# Nanobody substitutions against EthD

The target is the ethyl tert-butyl ether degradation protein EthD from Chloroflexota, possibly a single domain of it: MAKMRILNIVGTDCPENEAKFDKWYNEVHIPLLFKYKGLKKVTRYRLMTASQGQGAKFLAIYEYDDKAAMDAFPNSPEFKAAIDEMNGTWKDNMFQIIWAANYQPIKTWER

The starting binder is a nanobody (VHH) of 113 residues: EVQLVESGGGVVQPGGSLRLSCVASRIIFEVLTFAWYRQTPGNQRDWLATIRASGSTKYADSVKGRFTVSRDNAKNTVYLQMNSLRPEDTALYYCRDQILAYWGQGTLVTVSS

This is the structural model for those sequences.
Amino acid sequence: MAKMRILNIVGTDCPENEAKFDKWYNEVHIPLLFKYKGLKKVTRYRLMTASQGQGAKFLAIYEYDDKAAMDAFPNSPEFKAAIDEMNGTWKDNMFQIIWAANYQPIKTWER
Amino acid sequence: EVQLVESGGGVVQPGGSLRLSCVASRIIFEVLTFAWYRQTPGNQRDWLATIRASGSTKYADSVKGRFTVSRDNAKNTVYLQMNSLRPEDTALYYCRDQILAYWGQGTLVTVSS
Repeated sequence: MAKMRILNIVGTDCPENEAKFDKWYNEVHIPLLFKYKGLKKVTRYRLMTASQGQGAKFLAIYEYDDKAAMDAFPNSPEFKAAIDEMNGTWKDNMFQIIWAANYQPIKTWER
Repeated sequence: EVQLVESGGGVVQPGGSLRLSCVASRIIFEVLTFAWYRQTPGNQRDWLATIRASGSTKYADSVKGRFTVSRDNAKNTVYLQMNSLRPEDTALYYCRDQILAYWGQGTLVTVSS
């Protein structure tokens, strides 16, 4: 139970500046966020297909050991530093957060 | 533990005004972008206005000139000033943090004679 993680999942898109967004996310944004020790793992995905309408072009899955670690992040100096940098870089041409959600684990199956 | 709490809703006559408040807690408010939405029963939430950390604002055409979004970083509060209210403005009003996508519980505005 304690080793299965809480997920924060964020779907994003930046049609006007996708290459800049993708590079910035990988090279700047995540490294800044990852200074927060409560953030244990981040995995990014690119949309392949969607069953209905437009899906978010990119997906980021942020993993925390528990709800306390996840709830503390938005009030941390690491979060502030990352968001300050983001606001500077994207001040005029903001990328889009299409959706976000938090999930708690149920069970894991592995082969 | 992050909370967004809307208040200031109520019953008002057409042409009247209301000011809604959204108080955020347990988050570094001054760096976030916030938005206001509204919803009528059976419909999806409609975006109304956005205010960025810089103070820059953007509005839906349906409310331009009547609604004004503002923020007070010292009070961790976003406001929606609604003027010249019409019966079609009757809805449940929500604030939302655009970065982490937290929602408030909503505050009801009823515009009726």

All structures and binding outcomes here are computed predictions, not measurements. Residues are numbered sequentially along each chain, without an antibody numbering scheme.

The site centers on the target's Pro74 loop and a neighboring helix bearing Phe79, Lys80, Ile83 and Asn87. The binder's CDR1 lies along both, with its N-terminus beside target Asp71. CDR2 reaches target Lys91 and Met94, while CDR3 rests against target Pro74, Phe79 and Met86. Every substitution is in the binder, and each mutant is built on the best design so far.

Mutant 1. Introduced into the starting binder, I28R and A53S are a predicted setback for binding. In CDR1, Ile28 shares a backbone hydrogen bond with target Pro74 and lies against target Asn75 and Lys80. In CDR2, Ala53 only grazes target Asn87. The mutant has no reliable pose, so its contacts are unknown. An arginine beside target Lys80 could suffer charge repulsion, though the two substitutions are not separated here.

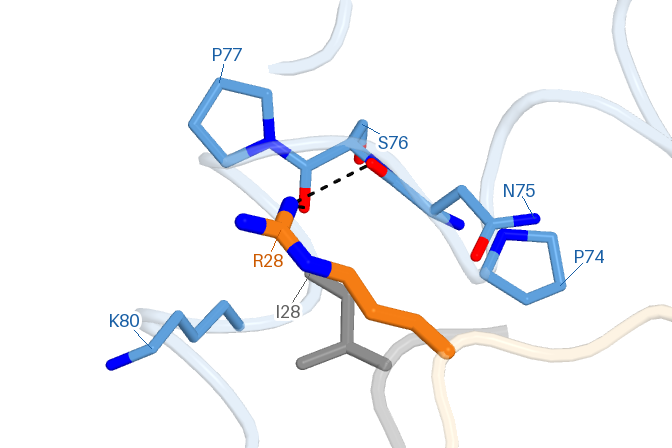
I28R near target Pro74, Asn75 and Lys80, with the old side chain in gray, the new one in orange and target residues in blue. In every panel, a dashed line is a polar contact in that particular model; the text counts only contacts that most of the models share.

Mutant 2. I27Q with A101K, compared with the best design so far, is predicted to reduce affinity sharply. CDR1's Ile27 sits against target Pro74, and CDR3's Ala101 brushes target Ala100. No dependable pose emerges for the mutant. Glutamine may be a poor partner for the nonpolar proline ring, or lysine may be hard to fit where alanine was.

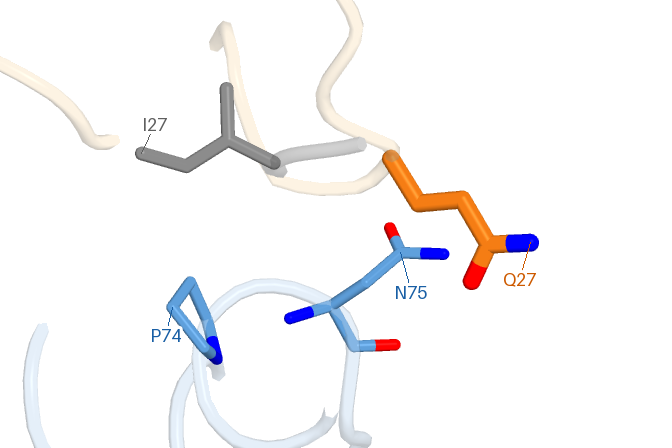
I27Q beside target Pro74 and Asn75, with the mutant laid onto the earlier design's pose.

Mutant 3. T57I and Q98E may leave the binder about equally potent at binding the target. Position 57 in CDR2 has no lasting target contact as threonine or isoleucine. Position 98 in CDR3 just skims target Ile97, whether it carries an amide or an acid. Both seem too peripheral for these changes to matter, and neither is kept.

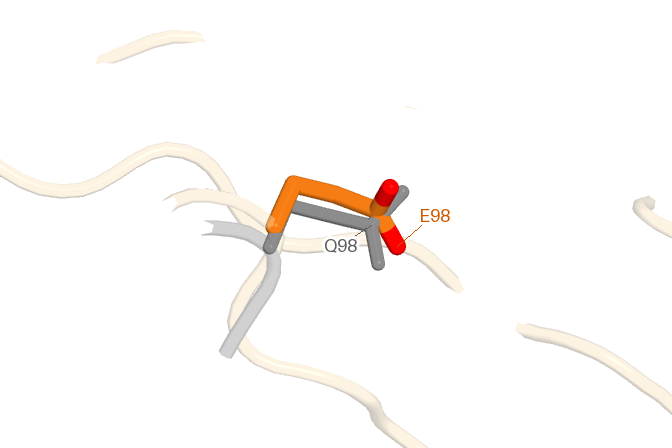
Q98E, with no target residue close enough to be drawn.

Mutant 4. R26H with R52D leaves predicted affinity about as it is. Position 26 in CDR1 stays at the fringe of the target's Pro74 loop. In CDR2, Arg52 hydrogen-bonds to the backbone of target Lys91 and lies against that residue and Met94, whereas Asp52 hydrogen-bonds to target Asn93. The binder's Val31 loses touch with target Lys80, and its Ile99 with target Met86. A charge reversal is tolerated here, perhaps because aspartate finds its own polar partner. The pair is not kept.

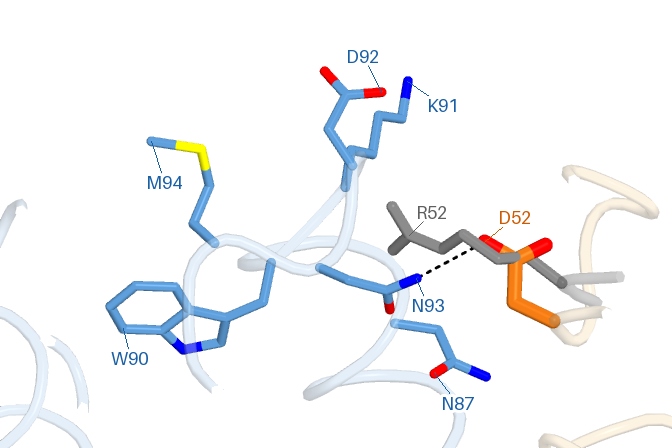
R52D among target Lys91, Asp92, Asn93 and Met94.

Mutant 5. For binding to the target, A53S with Q98E is predicted to be roughly neutral. The hydroxyl of Ser53 turns a glancing contact with target Asn87 into a hydrogen bond, and Glu98 again only skims target Ile97. The new bond may merely replace one to water. The starting design remains the best so far.

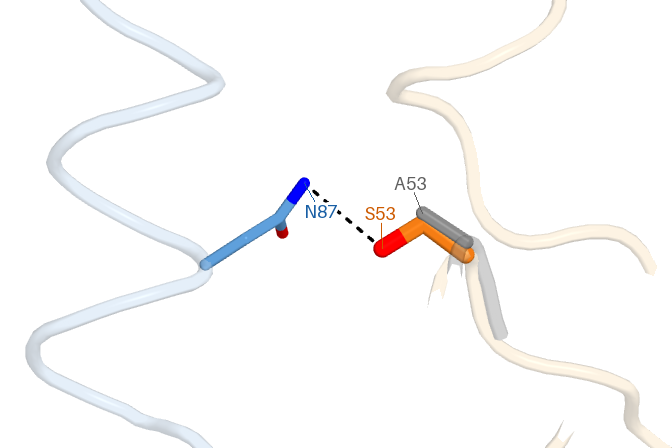
A53S next to target Asn87.

Mutant 6. Introduced together, V31H and L100V are a major setback for predicted binding. CDR1's Val31 nestles against target Lys80 and Ile83, with its backbone hydrogen-bonded to target Asn87. CDR3's Leu100 covers target Pro74 and Phe79. The mutant cannot be placed with confidence. Histidine may be too bulky and polar for the helix face, and valine too short to reach the target's two rings.

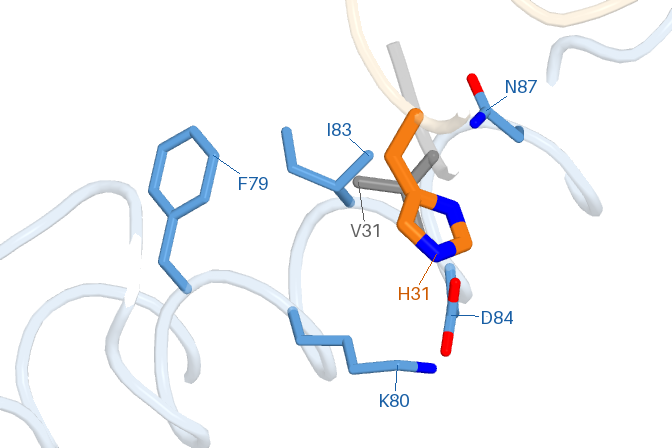
V31H facing target Phe79, Lys80, Ile83 and Asn87.

Mutant 7. I28S with Q98E is predicted to enhance affinity over the best design so far. Ser28 keeps the backbone-to-backbone hydrogen bond that Ile28 makes with target Pro74, adds a side-chain bond to the same backbone, and touches target Phe79. The binder's Glu30 now rests against target Lys80. Glu98 remains marginal, as in mutants 3 and 5. A small hydroxyl gripping the loop is therefore a plausible explanation, although I28S is not tested alone. Both substitutions are carried forward.

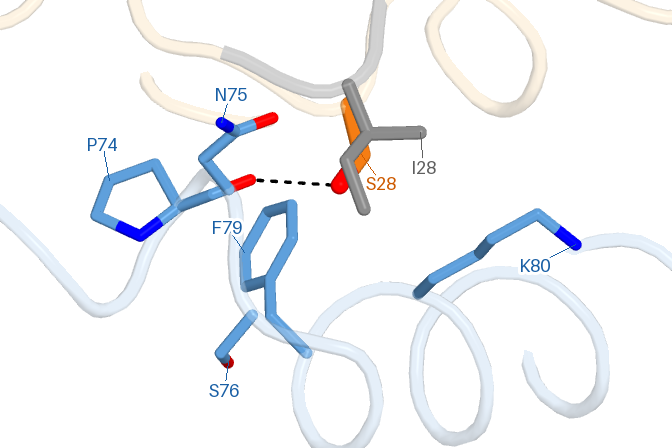
I28S beside target Pro74, Asn75, Phe79 and Lys80.

Mutant 8. E30Y and R52H may render the binder far less potent at binding the target. In the best design so far, CDR1's Glu30 lies against target Lys80, and Arg52 forms a salt bridge with target Asp92. The mutant yields no trustworthy pose. Each substitution replaces a flexible, charged side chain with a ring, so lost charge pairing or poor fit could be responsible.

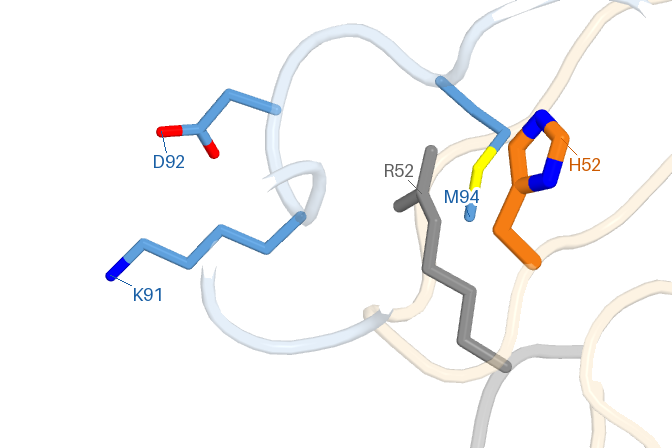
R52H near target Lys91, Asp92 and Met94.

Mutant 9. E30N with I99P weakens predicted affinity. Asn30 has no stable contact in place of Glu30's with target Lys80. In CDR3, Ile99 now only grazes target Ile83, Met86 and Ile97, while Pro99 settles against the strand residues Val10 and Ile97 of the target. The binder's Leu100 backbone and Tyr102 gain hydrogen bonds to target Asn102 and Asp71, respectively, and its Ala101 meets target Ala101, but its Glu1 no longer rests on Asp71. These CDR3 gains may be outweighed by losing the acid beside Lys80.

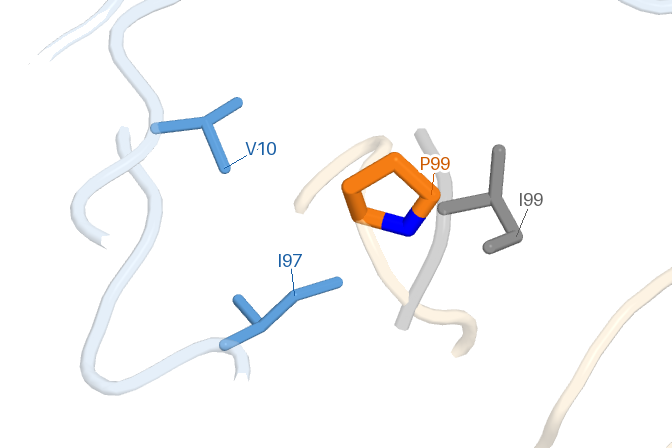
I99P near target Val10 and Ile97, with the old binder laid onto the new pose.

Mutant 10. For binding to the target, V31L with R52L is predicted to be detrimental. Leu31 holds on to target Lys80 and Asn87 but loses Val31's packing on Ile83. Leu52 touches target Asp92 without being able to form arginine's salt bridge. The binder's Arg96 gains a hydrogen bond to the backbone of target Ile97. However, its Glu1 and Val2 lose their packing, and Ser28 loses its backbone bond to target Pro74, which suggests a looser seat on that loop.

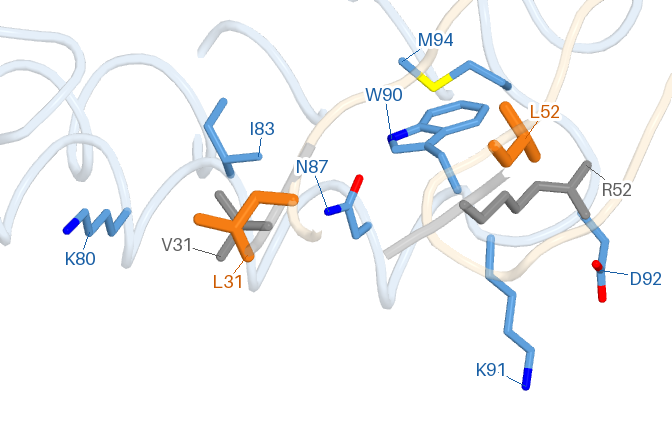
V31L and R52L with target Lys80, Ile83, Asn87, Asp92 and Met94.

Mutant 11. Introduced into the best design so far, V31E and A53L are a severe predicted setback for binding. No convincing pose is found. Glu31 would put a charge where valine meets target Ile83, close to the acidic target Asp84. Leu53 would add bulk where alanine brushes target Asn87. Either could unseat the binder from the helix.

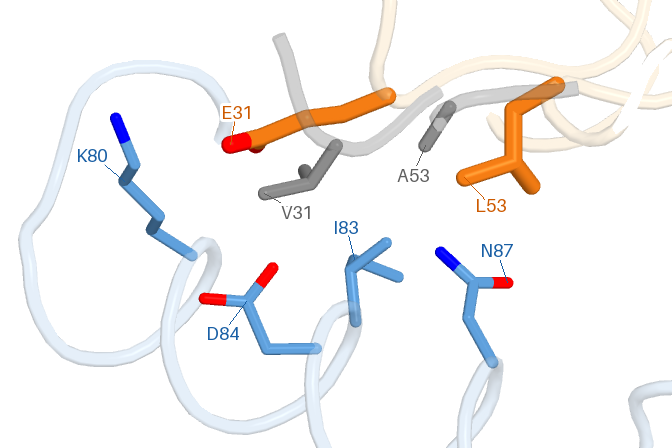
V31E and A53L near target Lys80, Ile83, Asp84 and Asn87.

Mutant 12. V31I with A53S, compared with the best design so far, is predicted to reduce affinity. Ile31 retains valine's contacts and also reaches target Phe79, while Ser53 hydrogen-bonds to target Asn87. The binder's Arg26 backbone gains a bond to target Asn75. Yet its Ser28 loses both backbone and side-chain bonds to target Pro74, and Glu1 stops packing on target Asp71. Since A53S is tolerated in mutant 5, the extra bulk at 31 may be shifting CDR1.

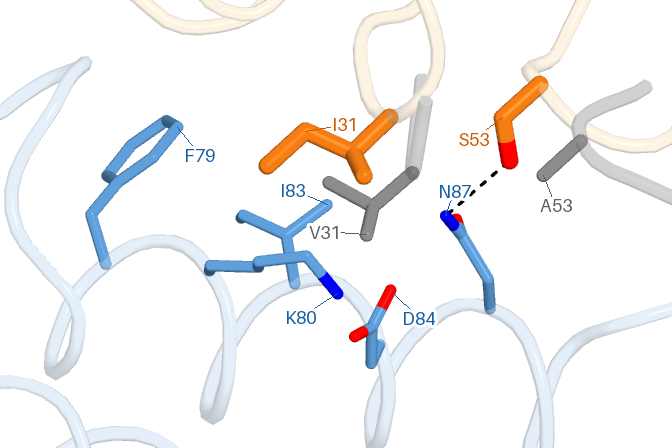
V31I and A53S against target Phe79, Lys80, Ile83 and Asn87.

Mutant 13. S28I and E30W may render the binder much less potent at binding the target. The mutant's pose is too uncertain to read. Restoring Ile28 removes the hydroxyl that bonds to target Pro74, and Trp30 puts a large ring in place of the acid beside target Lys80. Earlier designs find a pose with Ile28, so suspicion falls on tryptophan or on the combination.

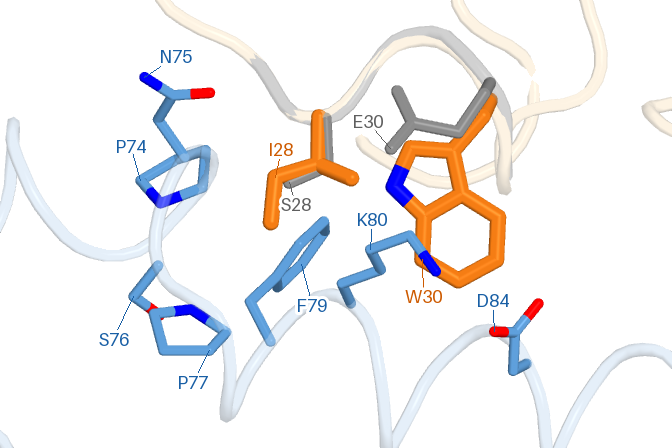
S28I and E30W near target Pro74, Phe79 and Lys80, with the mutant laid onto the earlier design's pose.

Mutant 14. V31T with A53L greatly weakens predicted affinity. Again there is no reliable pose. Threonine has valine's shape but brings a hydroxyl to the nonpolar contact with target Ile83. Leu53, which may crowd target Asn87, is shared with mutant 11, so it could account for both results regardless of position 31.

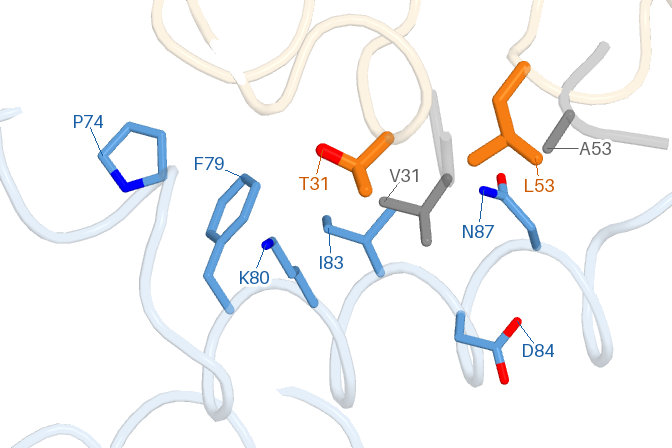
V31T and A53L near target Lys80, Ile83, Asp84 and Asn87.

Mutant 15. For predicted binding, R26Y with R52S is detrimental. Tyr26 is as peripheral as Arg26, just brushing target Asn75. Ser52 gives up the salt bridge to target Asp92 and, unlike Asp52 in mutant 4, finds no steady partner. The binder's Ile27 gains packing and a backbone bond with target Asn75. Meanwhile, its Glu1 loses a salt bridge to target Lys67 and packing on Asp71, and Ser28 loses its backbone bond to target Pro74. The losses thus extend well beyond the substituted positions.

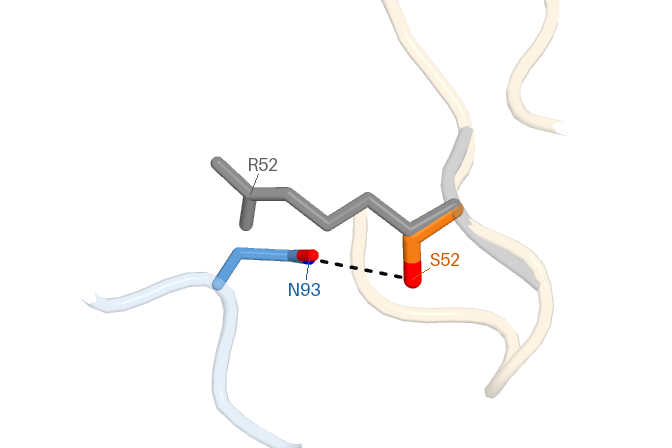
R52S near target Asn93, with the old binder laid onto the new pose.

Mutant 16. Introduced into this binder, L32I and I99R are a predicted improvement for binding. CDR1's position 32 stays against target Phe79 with either side chain. Where Ile99 makes only glancing contacts, Arg99 hydrogen-bonds to target His29 and Tyr62 and lies along target Ile83 and Ile97. Arginine plausibly suits this spot because its long stem covers nonpolar surface while its tip reaches polar groups. The binder's Leu100 backbone gains a bond to target Asn102 and its Tyr102 one to target Asp71, while Ser28 leaves target Phe79. The contacts change most at 99, but neither substitution is isolated. Both are carried forward.

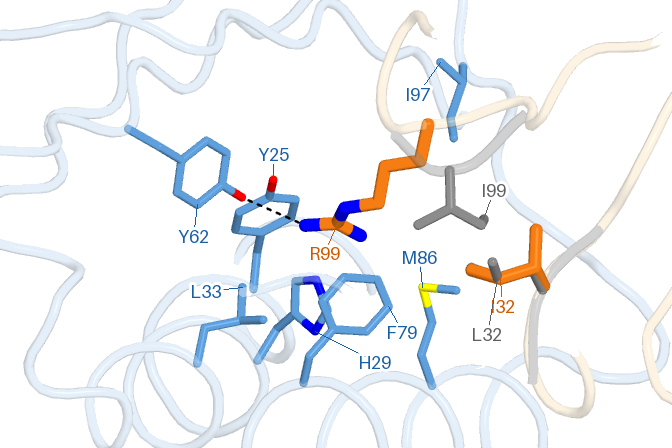
I99R and L32I among target His29, Tyr62, Phe79 and Ile97, with the old binder laid onto the new pose.

Mutant 17. S28P with S54N, compared with the best design so far, is predicted to reduce affinity. Pro28 lies against target Pro74 and Phe79 but, lacking a hydroxyl and a backbone NH, makes none of serine's hydrogen bonds. CDR2's position 54 goes from no stable contact to grazing target Lys91. The binder's Ile27 slips off target Pro74. New bonds from the backbones of its Arg26 and Ile27 to target Asn75, and from Arg96 to target Ala100, apparently do not compensate.

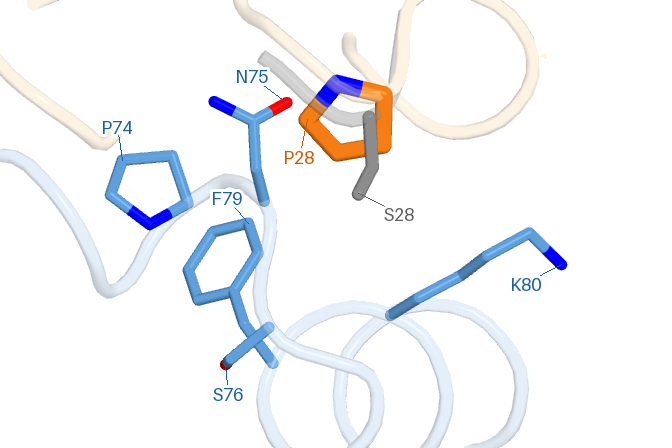
S28P beside target Pro74, Asn75, Phe79 and Lys80.

The overall best is mutant 16, carrying I28S, L32I, Q98E and I99R. It is predicted to bind far better than the starting design, with moderate confidence in its modelled interface. Its sequence is: EVQLVESGGGVVQPGGSLRLSCVASRISFEVITFAWYRQTPGNQRDWLATIRASGSTKYADSVKGRFTVSRDNAKNTVYLQMNSLRPEDTALYYCRDERLAYWGQGTLVTVSS

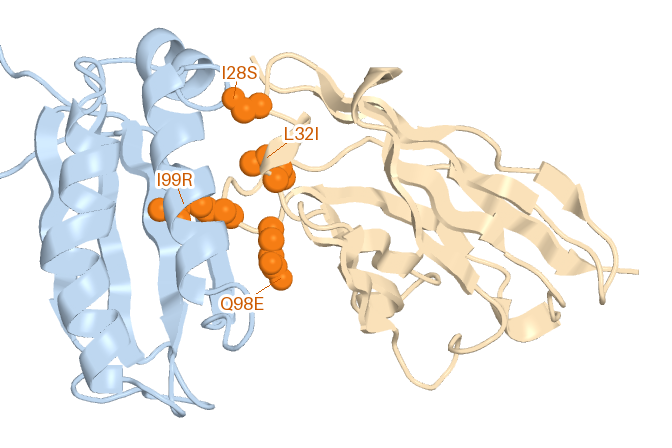
The final complex, with the target in pale blue, the binder in pale orange and side chains that differ from the start as orange spheres.

Against this target, the predictions favor a CDR1 held close to the Pro74 loop and the adjoining helix. That means nonpolar Ile27 on target Pro74, a small hydrogen-bond donor such as Ser28 at its backbone, and acidic Glu30 beside target Lys80. Compact Val31 suits target Ile83, and an aliphatic residue at 32 suits target Phe79. In CDR3, they favor long, polar-tipped Arg99 reaching target His29 and Tyr62, with Leu100 covering target Pro74 and Phe79. The binder's Glu1 and Tyr102 add polar contacts to target Lys67 and Asp71, respectively. Position 52 seems best served by a charged side chain that finds a partner, while 57 and 98 tolerate the changes tried.

The predictions disfavor mutants with arginine or proline at 28, asparagine or an aromatic ring at 30, larger or more polar residues at 31, or leucine at 53. Because the substitutions come in pairs, each of these is an inference. New contacts elsewhere do not appear to make up for losing the backbone hydrogen bond to target Pro74.